Side-chain swaps in a nanobody modelled against a Streptomyces tetratricopeptide repeat protein

The starting design is a 126-residue nanobody (VHH) that lies across a largely helical face of a tetratricopeptide repeat protein from Streptomyces. The target sequence may represent one domain of that protein.

Target: MSFAVSPGCALALDPGHASAYASRGVAHHRLGHRDRALADLDRALELNPSYAWARERRDAVVRDRDG

Starting nanobody: QVQLVESGGGLVQAGGSLRLSCAASGNIFGGDLMGWYRQTPGSQRELVATIVLLPIFDAGNTNYVDSVKGRFTISGDNAKNTVYLQMSSLKPEDTAVYYCNLENPGSGDTPGEEYWGQGTQVTVSS

Co-folded model of the target and the binder:
Amino acid sequence: MSFAVSPGCALALDPGHASAYASRGVAHHRLGHRDRALADLDRALELNPSYAWARERRDAVVRDRDG
Amino acid sequence: QVQLVESGGGLVQAGGSLRLSCAASGNIFGGDLMGWYRQTPGSQRELVATIVLLPIFDAGNTNYVDSVKGRFTISGDNAKNTVYLQMSSLKPEDTAVYYCNLENPGSGDTPGEEYWGQGTQVTVSS
């Protein structure tokens, strides 16, 4: 079984596909699906705890819920 | 850098169909978020549909706004760096300029990057 991983991506060597979860989380946020956005962004951060982009996006989702 | 070129727009009667294409002429990576947005004069760009280019999700790699569900289908061909929007059952309110968007989600301390196409006009007459 093989995964389609692009060699030039900084997250290309992450076997858990953290970037794909982060991207889907952002899509959910843009669609107004806050709980799904948080779930995907949390999964991205579980796979890569140092993923600053995903953390920033997660913080934005939290701010939208509280605002 | 990535350049995005939309095509396939045009004039169509209500109830008709169009297929939009968005071709990327630069490197794109798995895990990127691509989407279609549309804009009418005097309004902000409105999200229409998204696709995540790395197919690790079953049916969950695409998303649509409610107003187009069941009428529009987004799909992609990673090998060709191309995303499509199949539009059917078109209505006059679908009239807009349609833009392709690509967002690379970055990693670690690296910020993401975002790219927009030039847009393609879709006009649906009653």
């Amino acid at each position: 079984m093989s995964f389609a991983v692009s060699p030039g991506c900084a997250l290309a060597l992450d076997p858990g596909h953290a970037s794909a979860y982060a991207s889907r989380g952002v899509a959910h946020h843009r669609l107004g699906h806050r709980d799904r956005a948080l779930a995907d962004l949390d999964r991205a951060l579980e796979l890569n705890p140092s993923y600053a982009w995903a953390r920033e996006r997660r913080d934005a989702v939290v701010r939208d819920r509280d605002g | 850098q990535v350049q995005l070129v939309e095509s396939g727009g045009g004039l169509v009667q209500a109830g008709g169909s169009l297929r939009l294409s968005c071709a990327a002429s630069g490197n794109i990576f798995g895990g990127d978020l691509m989407g279609w947005y549309r804009q009418t004069p005097g309004s902000q760009r409105e999200l229409v549909a998204t696709i995540v280019l790395l197919p690790i999700f079953d049916a969950g790699n695409t998303n649509y706004v409610d107003s187009v569900k069941g009428r529009f289908t987004i799909s992609g061909d990673n090998a060709k760096n191309t995303v499509y929007l199949q539009m059917s059952s078109l209505k006059p309110e679908d009239t807009a300029v349609y833009y392709c968007n690509l967002e690379n989600p970055g990693s670690g301390d690296t910020p993401g990057e975002e790219y927009w196409g030039q847009g393609t006009q879709v006009t649906v007459s009653s």

Numbering is sequential along each chain and follows no antibody scheme. All structures and outcomes here are model predictions, and experiments might show different effects on binding.

In CDR1, the Gly31 backbone hydrogen-bonds to target Ser23, and Leu33 rests on target Val26 and Ala27. The CDR2 residues Thr50, Val52, Leu54, Ile56 and Phe57 cover the target helix from His17 to Ala27. From the framework, Tyr37, Leu47 and Asn63 meet target Arg30 and Leu31. In CDR3, Glu103 forms salt bridges with target Arg30 and Arg57, while the backbones of Pro105 and Gly106 hydrogen-bond to target Tyr51.

Each variant is built on, and compared with, the best design so far, called the incumbent. Swaps are always in the nanobody.

The first variant combines Leu33Ile with Gly112Ala. Leu33 sits against target Val26 and Ala27, and Gly112, in CDR3, grazes target Trp53. The variant scores far below the starting design and has no reliable predicted pose. Isoleucine branches closer to the backbone than leucine, and alanine adds a methyl group where there was none. Either could spoil a close fit, but their effects cannot be separated.

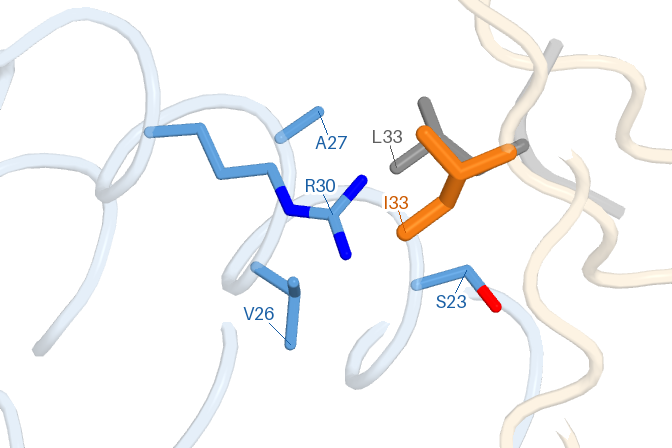
Leu33Ile beside target Ser23, Val26, Ala27 and Arg30, with the old side chain in gray, the new one in orange and target residues in blue. In every panel, a dashed line is a polar contact in that particular model; the text goes by what most predictions agree on, which may be fewer bonds.

Gly30Thr and Leu33Pro come next, both in CDR1. Gly30 has no lasting contact with the target, whereas Leu33 covers target Val26 and Ala27. This pair also falls far below the incumbent, with no dependable placement on the target. Proline shortens the hydrophobic side chain and constrains the backbone, a plausible cause, although the threonine may contribute.

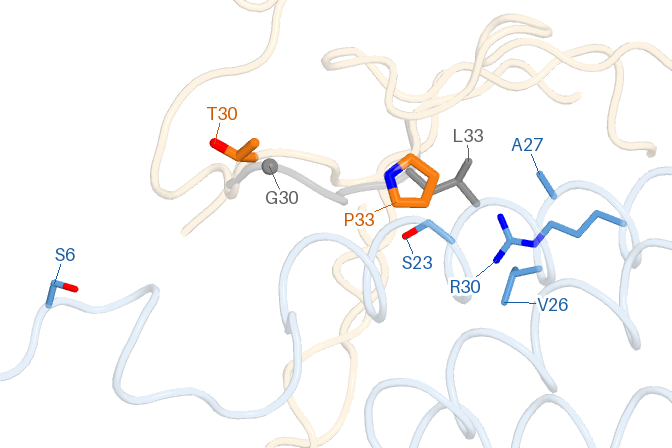
Leu33Pro and Gly30Thr, with target Ser6, Ser23, Val26, Ala27 and Arg30.

Ile56Pro is paired with Pro105Phe. Ile56 leans on target His17, and Pro105 lies against target Ser19 and Trp53 while bonding to Tyr51 through its backbone. The result is far below the incumbent, and the binding mode becomes uncertain. Phenylalanine may be too large for the space proline fills, or the new proline may distort CDR2.

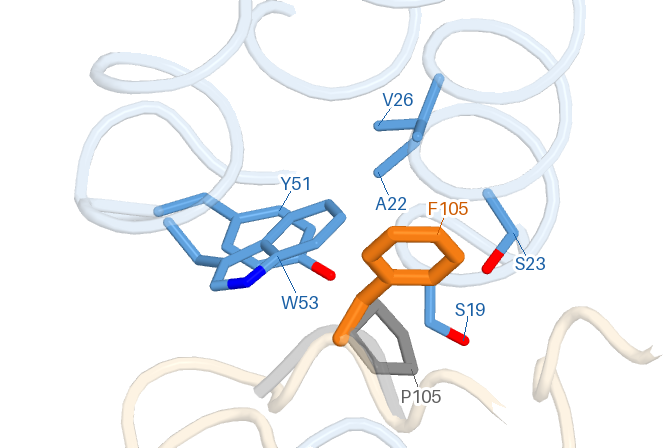
Pro105Phe, with the variant laid onto the earlier design's pose, near target Ser19, Ser23, Tyr51 and Trp53.

Ile56Gly removes the side chain that touches target His17. The variant scores above the starting design and becomes the incumbent. Gly56 makes no persistent contact, so the contacts do not explain the gain. Glycine may let CDR2 adopt a more comfortable conformation.

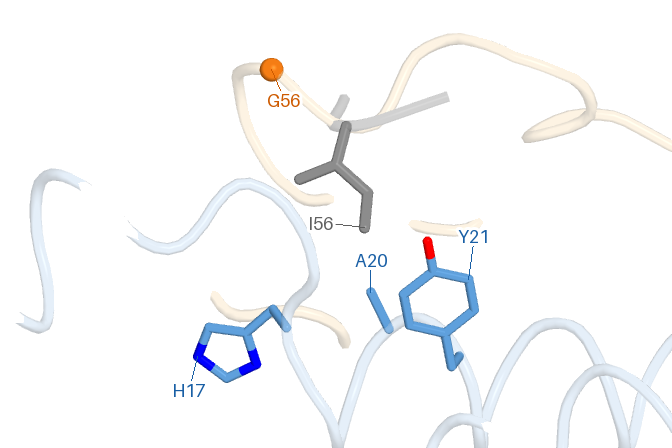
Ile56Gly near target His17, Ala20 and Tyr21.

Asn104Trp and Ser107Met enlarge two CDR3 residues that only brush the target, at Trp53 and Tyr51 respectively. Together they score far below the incumbent. The nanobody shifts on the target, with Met107 reaching target Leu13 and Asp14 and Trp104 finding no stable partner. The added bulk may rearrange CDR3, though neither swap can be singled out.

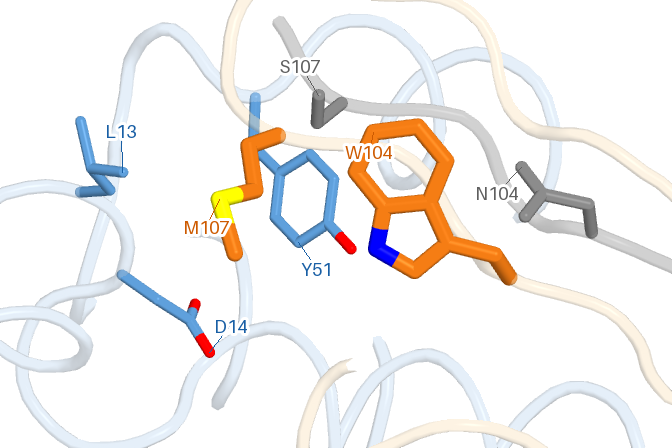
Ser107Met and Asn104Trp, with target Leu13, Asp14 and Tyr51.

Pro105Glu puts an acid in place of the ring that contacts target Ser19, Tyr51 and Trp53. It scores below the incumbent. Glu105 hydrogen-bonds to target Tyr51 and lies against Tyr51 and Trp53, and the Gly31 backbone gains a bond to target Ser19. However, Gly106 loses its backbone bond to target Tyr51. Proline probably holds this stretch of CDR3 in a shape that the flexible glutamate cannot maintain.

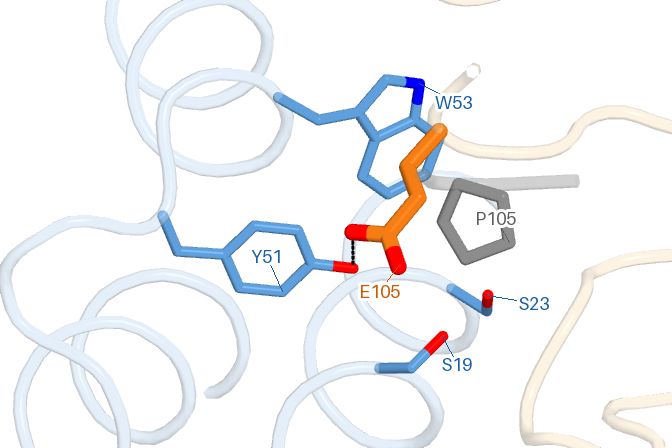
Pro105Glu among target Ser19, Ser23, Tyr51 and Trp53.

Gly30Arg adds a long, charged side chain at a position that, in this incumbent, just skims target Ser19. The variant scores about level with the incumbent and is not kept. Arg30 of the nanobody has the same marginal contact, suggesting that its side chain stays mostly in solvent.

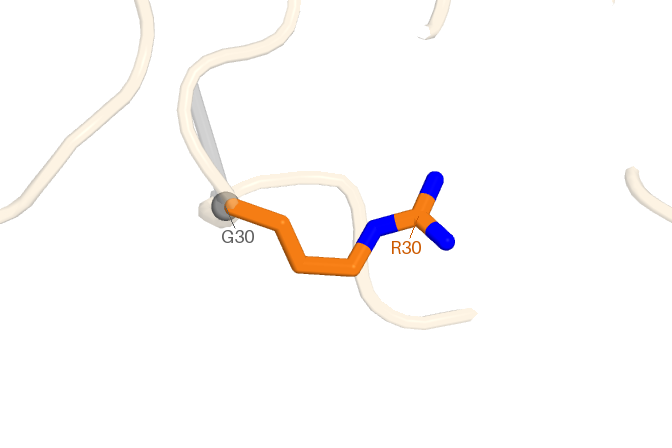
Gly30Arg, with no target residue close enough to be drawn.

Gly112Leu alters the CDR3 glycine at the edge of target Trp53. The score drops far below the incumbent's, and no trustworthy pose emerges. So slight a contact says little about so large a loss. The loop may need glycine's backbone freedom or lack room for a side chain, which would also fit the earlier variant containing Gly112Ala.

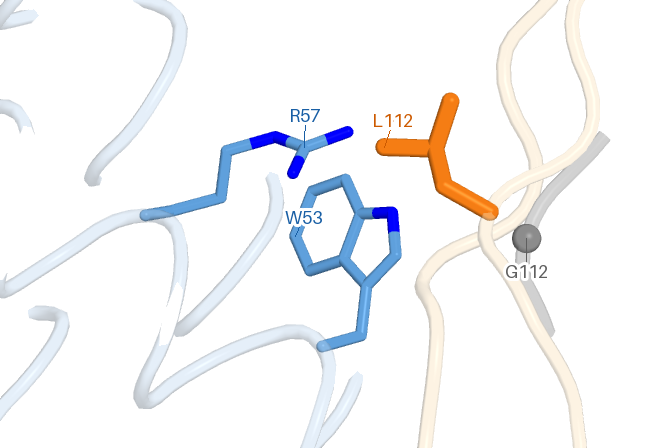
Gly112Leu, with the variant laid onto the earlier design's pose, near target Trp53 and Arg57.

Val52Ile is combined with Pro105Glu. Val52 nestles among target Ala20, Ser23 and Arg24, and Pro105 contacts target Ser19, Tyr51 and Trp53. The combination lands far below the incumbent and cannot be placed reliably. Pro105Glu alone cost less and kept a pose, so isoleucine appears to add to the damage, perhaps by crowding the helix. Val52Ile is not tested on its own.

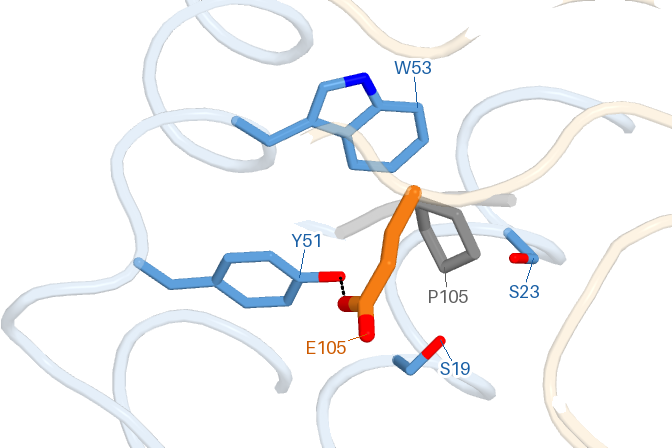
Pro105Glu with target Ser19, Ser23, Tyr51 and Trp53.

Leu33Gln introduces a polar side chain of similar size where leucine now touches target Ser23, Val26 and Ala27. It scores far below the incumbent, leaving the pose unresolved. Valine and alanine offer an amide no side-chain hydrogen bonds. Taken with the isoleucine and proline variants, each of which carried a second swap, this suggests that the site favors both leucine's hydrophobicity and its shape.

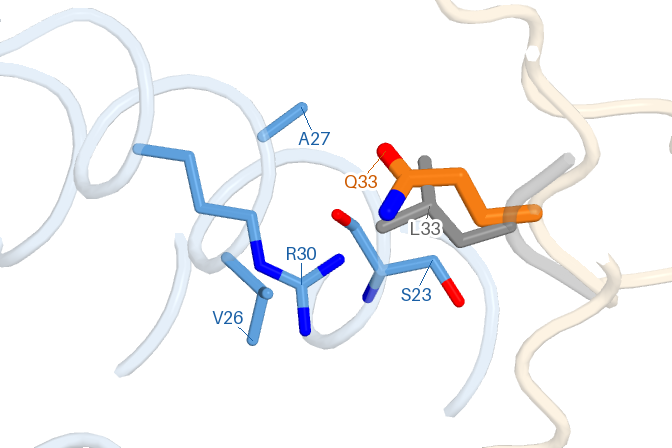
Leu33Gln, with the variant laid onto the earlier design's pose, beside target Ser23, Val26, Ala27 and Arg30.

Gly106Leu changes a residue whose backbone hydrogen-bonds to target Tyr51. This variant, too, scores far below the incumbent and yields no convincing complex. The backbone runs close to the target here, so leucine probably either collides with it or forces CDR3 out of shape.

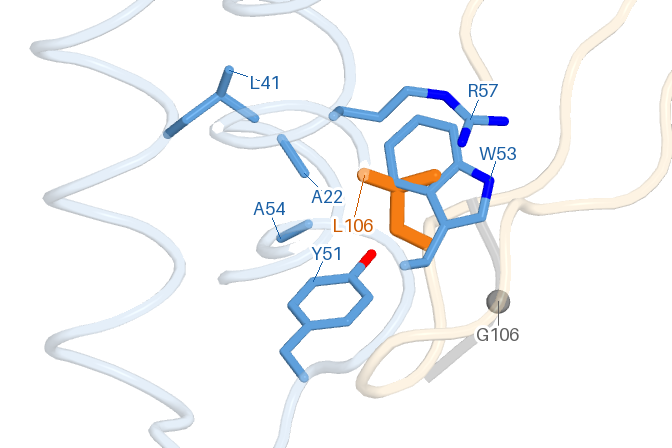
Gly106Leu, with the variant laid onto the earlier design's pose, near target Ala22, Leu41, Tyr51, Trp53, Ala54 and Arg57.

Leu54Arg and Glu113Lys both add positive charge. Leu54 rests on target His17 and Ala20, while Glu113, in CDR3, has no regular contact. The pair scores above the incumbent and replaces it, so both swaps are carried forward. Arg54 keeps leucine's contacts and adds a salt bridge to target Asp14 and a hydrogen bond to His17. Phe57 now reaches target His17 as well, whereas Lys113 stays clear of the target. Arginine's long stem and charged tip appear well suited to this site, but the lysine's share of the gain is unknown.

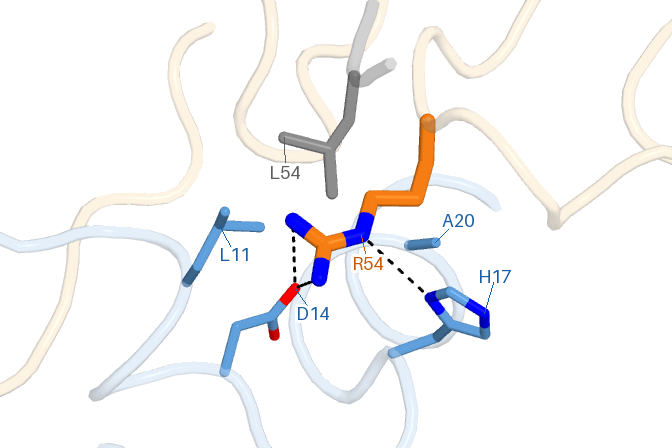
Leu54Arg beside target Leu11, Asp14, His17 and Ala20.

Arg54Gly strips away the side chain that engages target Asp14, His17 and Ala20. The variant falls far below the incumbent, and Gly54 holds no consistent contact. Arg54 therefore seems important to predicted binding, although glycine removes charge and packing together and cannot show which matters more.

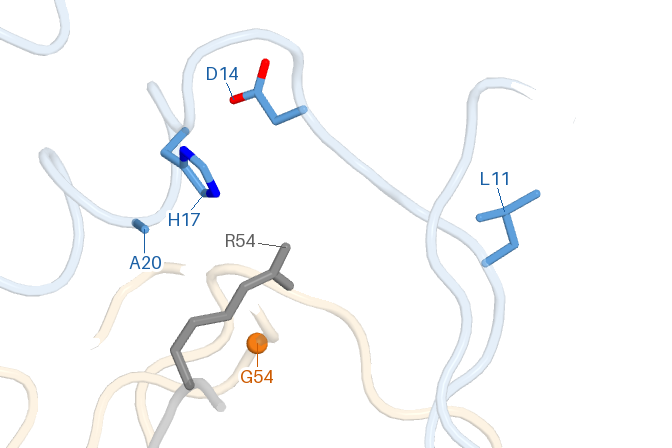
Arg54Gly with target Leu11, Asp14, His17 and Ala20.

Asn104Phe places an aromatic ring where asparagine lightly touches target Trp53. It scores below the incumbent. Phe104 finds no lasting partner and the pose moves, bringing nanobody Ala24, Ile28 and Phe29 against target Phe3 and Ala4. Meanwhile Gly31 and Val52 lose target Ser23, and Leu33 loses target Val26. The variant containing Asn104Trp also moved, suggesting that a large ring here disturbs how the nanobody seats on the helix.

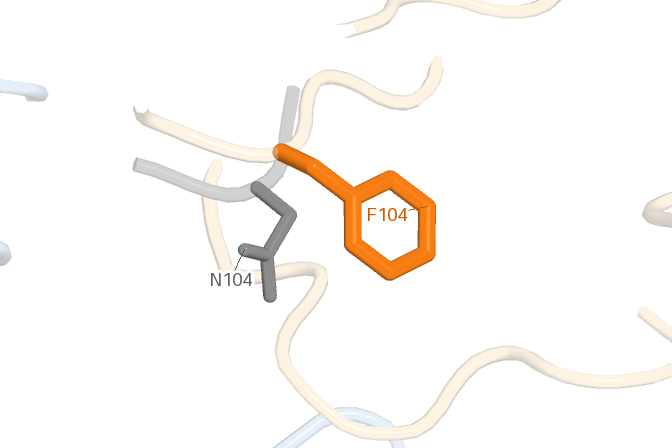
Asn104Phe, with no target residue near enough to be shown.

Met34Val shortens a CDR1 residue that has no sustained contact with the target. The variant scores above the incumbent and takes its place. Val34 does not engage the target either, but Gly108 gains a backbone-to-backbone hydrogen bond with target Ala52, while Leu33 loses target Ser23 and Phe57 loses target His17. The effect is presumably indirect, with altered packing inside the nanobody adjusting its loops.

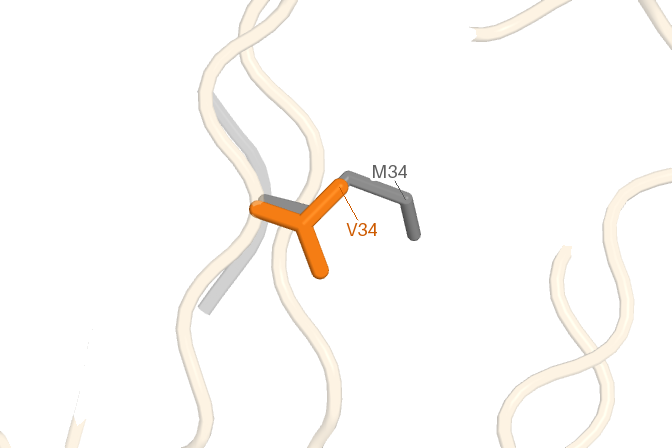
Met34Val, with no target residue within drawing range.

Phe57Ser exchanges the ring that covers target Ala20, Tyr21 and Arg24 for a small polar group. The outcome is far below the incumbent. Ser57 keeps no firm contact, and both the Arg54 salt bridge to target Asp14 and the Ala59 backbone bond to target Arg24 disappear. The ring probably anchors CDR2 so that its neighbours can reach their partners.

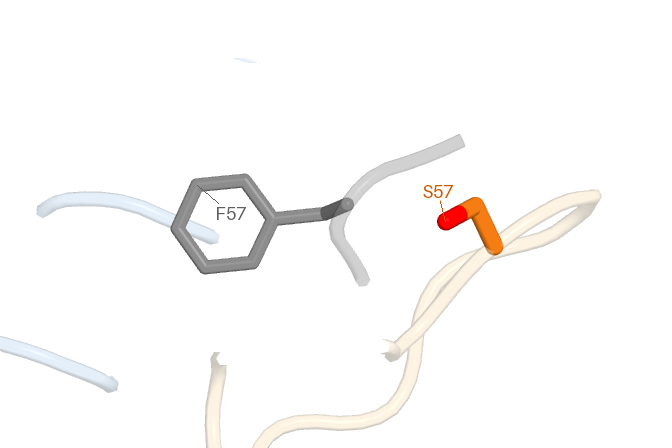
Phe57Ser, with the old binder laid onto the new pose and no target residue close enough to be drawn.

Gly30Leu revisits a residue whose backbone now hydrogen-bonds to target Ser19. The variant scores below the incumbent. Leu30 gives up that bond and contacts target Phe3, as does nanobody Asn78, while Leu33 regains target Ser23. Since arginine was tolerated in an earlier incumbent, size alone is an unlikely explanation. The hydrophobic side chain may instead draw CDR1 toward a less useful contact.

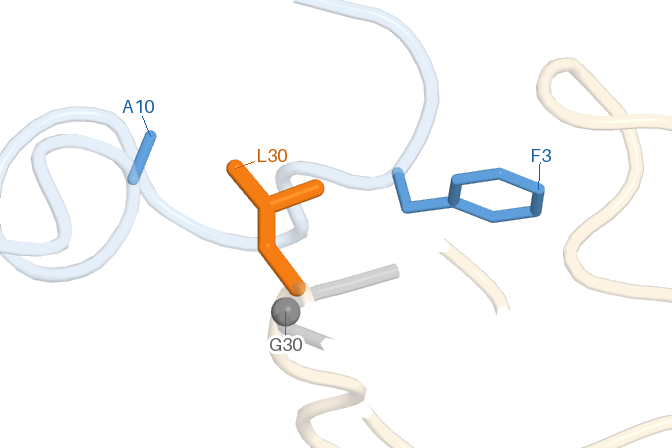
Gly30Leu, with the old binder laid onto the new pose, near target Phe3 and Ala10.

Gly30Gln and Gly108Trp replace two glycines that bond through their backbones, to target Ser19 and Ala52 respectively. Together they score below the incumbent. Gln30 preserves its bond, whereas Trp108 trades the Ala52 bond for contact with target Asn48 and Ser50. Phe57 also regains target His17. The lost backbone bond is a plausible cause, but neither swap is tested alone.

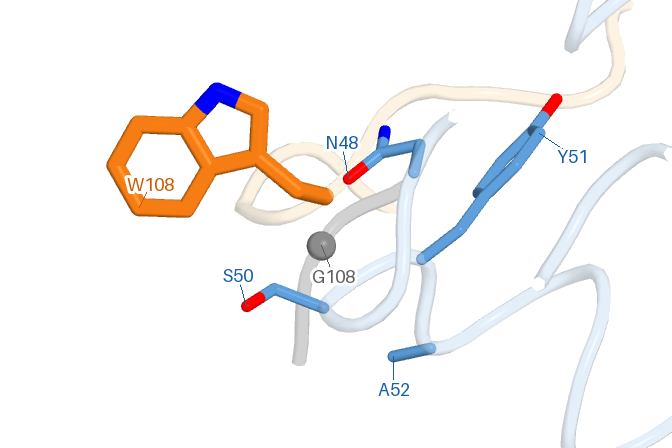
Gly108Trp beside target Asn48, Ser50, Tyr51 and Ala52.

Ser107Tyr enlarges a residue in glancing contact with target Tyr51. It scores roughly even with the incumbent and is not retained. Tyr107 hydrogen-bonds to target Asp14 and the Leu13 backbone, and lies against Asp14, Asn48 and Tyr51. Arg54 adds contacts with target Leu11 and the Asp14 backbone, and Phe57 touches target His17. The richer interface brings no clear predicted gain, possibly because burying polar groups costs as much as the new bonds return.

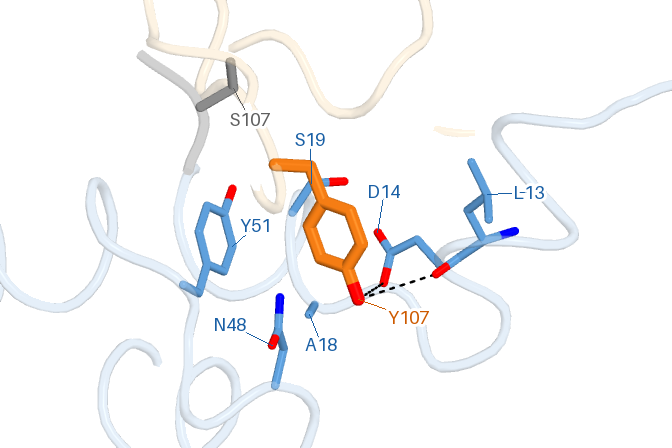
Ser107Tyr among target Leu13, Asp14, Ser19, Asn48 and Tyr51.

The best design overall carries Met34Val, Leu54Arg, Ile56Gly and Glu113Lys. It scores far above the starting design, and its interface is predicted with confidence.

Final nanobody: QVQLVESGGGLVQAGGSLRLSCAASGNIFGGDLVGWYRQTPGSQRELVATIVLRPGFDAGNTNYVDSVKGRFTISGDNAKNTVYLQMSSLKPEDTAVYYCNLENPGSGDTPGKEYWGQGTQVTVSS

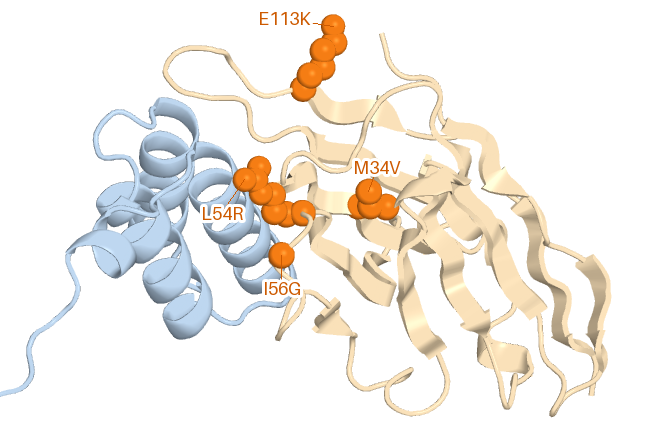
The whole final complex, with the target in pale blue, the nanobody in pale orange and side chains that differ from the start as orange spheres.

For this target, the predictions favor close hydrophobic packing along the helix from Ala20 to Ala27, flanked by charged contacts. That means leucine at nanobody position 33 over target Val26 and Ala27, an aromatic ring at 57 over target Ala20, Tyr21 and Arg24, and probably a compact valine at 52. At one end, arginine at 54 reaches target Asp14. At the other, Glu103 pairs with target Arg30 and Arg57, and Tyr37, Leu47 and Asn63 meet target Arg30 and Leu31, although those nanobody positions were never varied.

Around target Tyr51, Ala52 and Trp53, the models prefer a closely fitting CDR3 that bonds through its backbone, with proline at 105 and glycine at 106, 112 and probably 108. Glycine at 56 and valine at 34 help without steadily touching the target. The predictions disfavor a polar residue at 33, small residues at 54 or 57, leucine at 30, large rings at 104 and added bulk at those CDR3 glycines. Extra contacts alone are a poor guide to predicted binding, especially when they come with a shifted pose or a lost backbone hydrogen bond.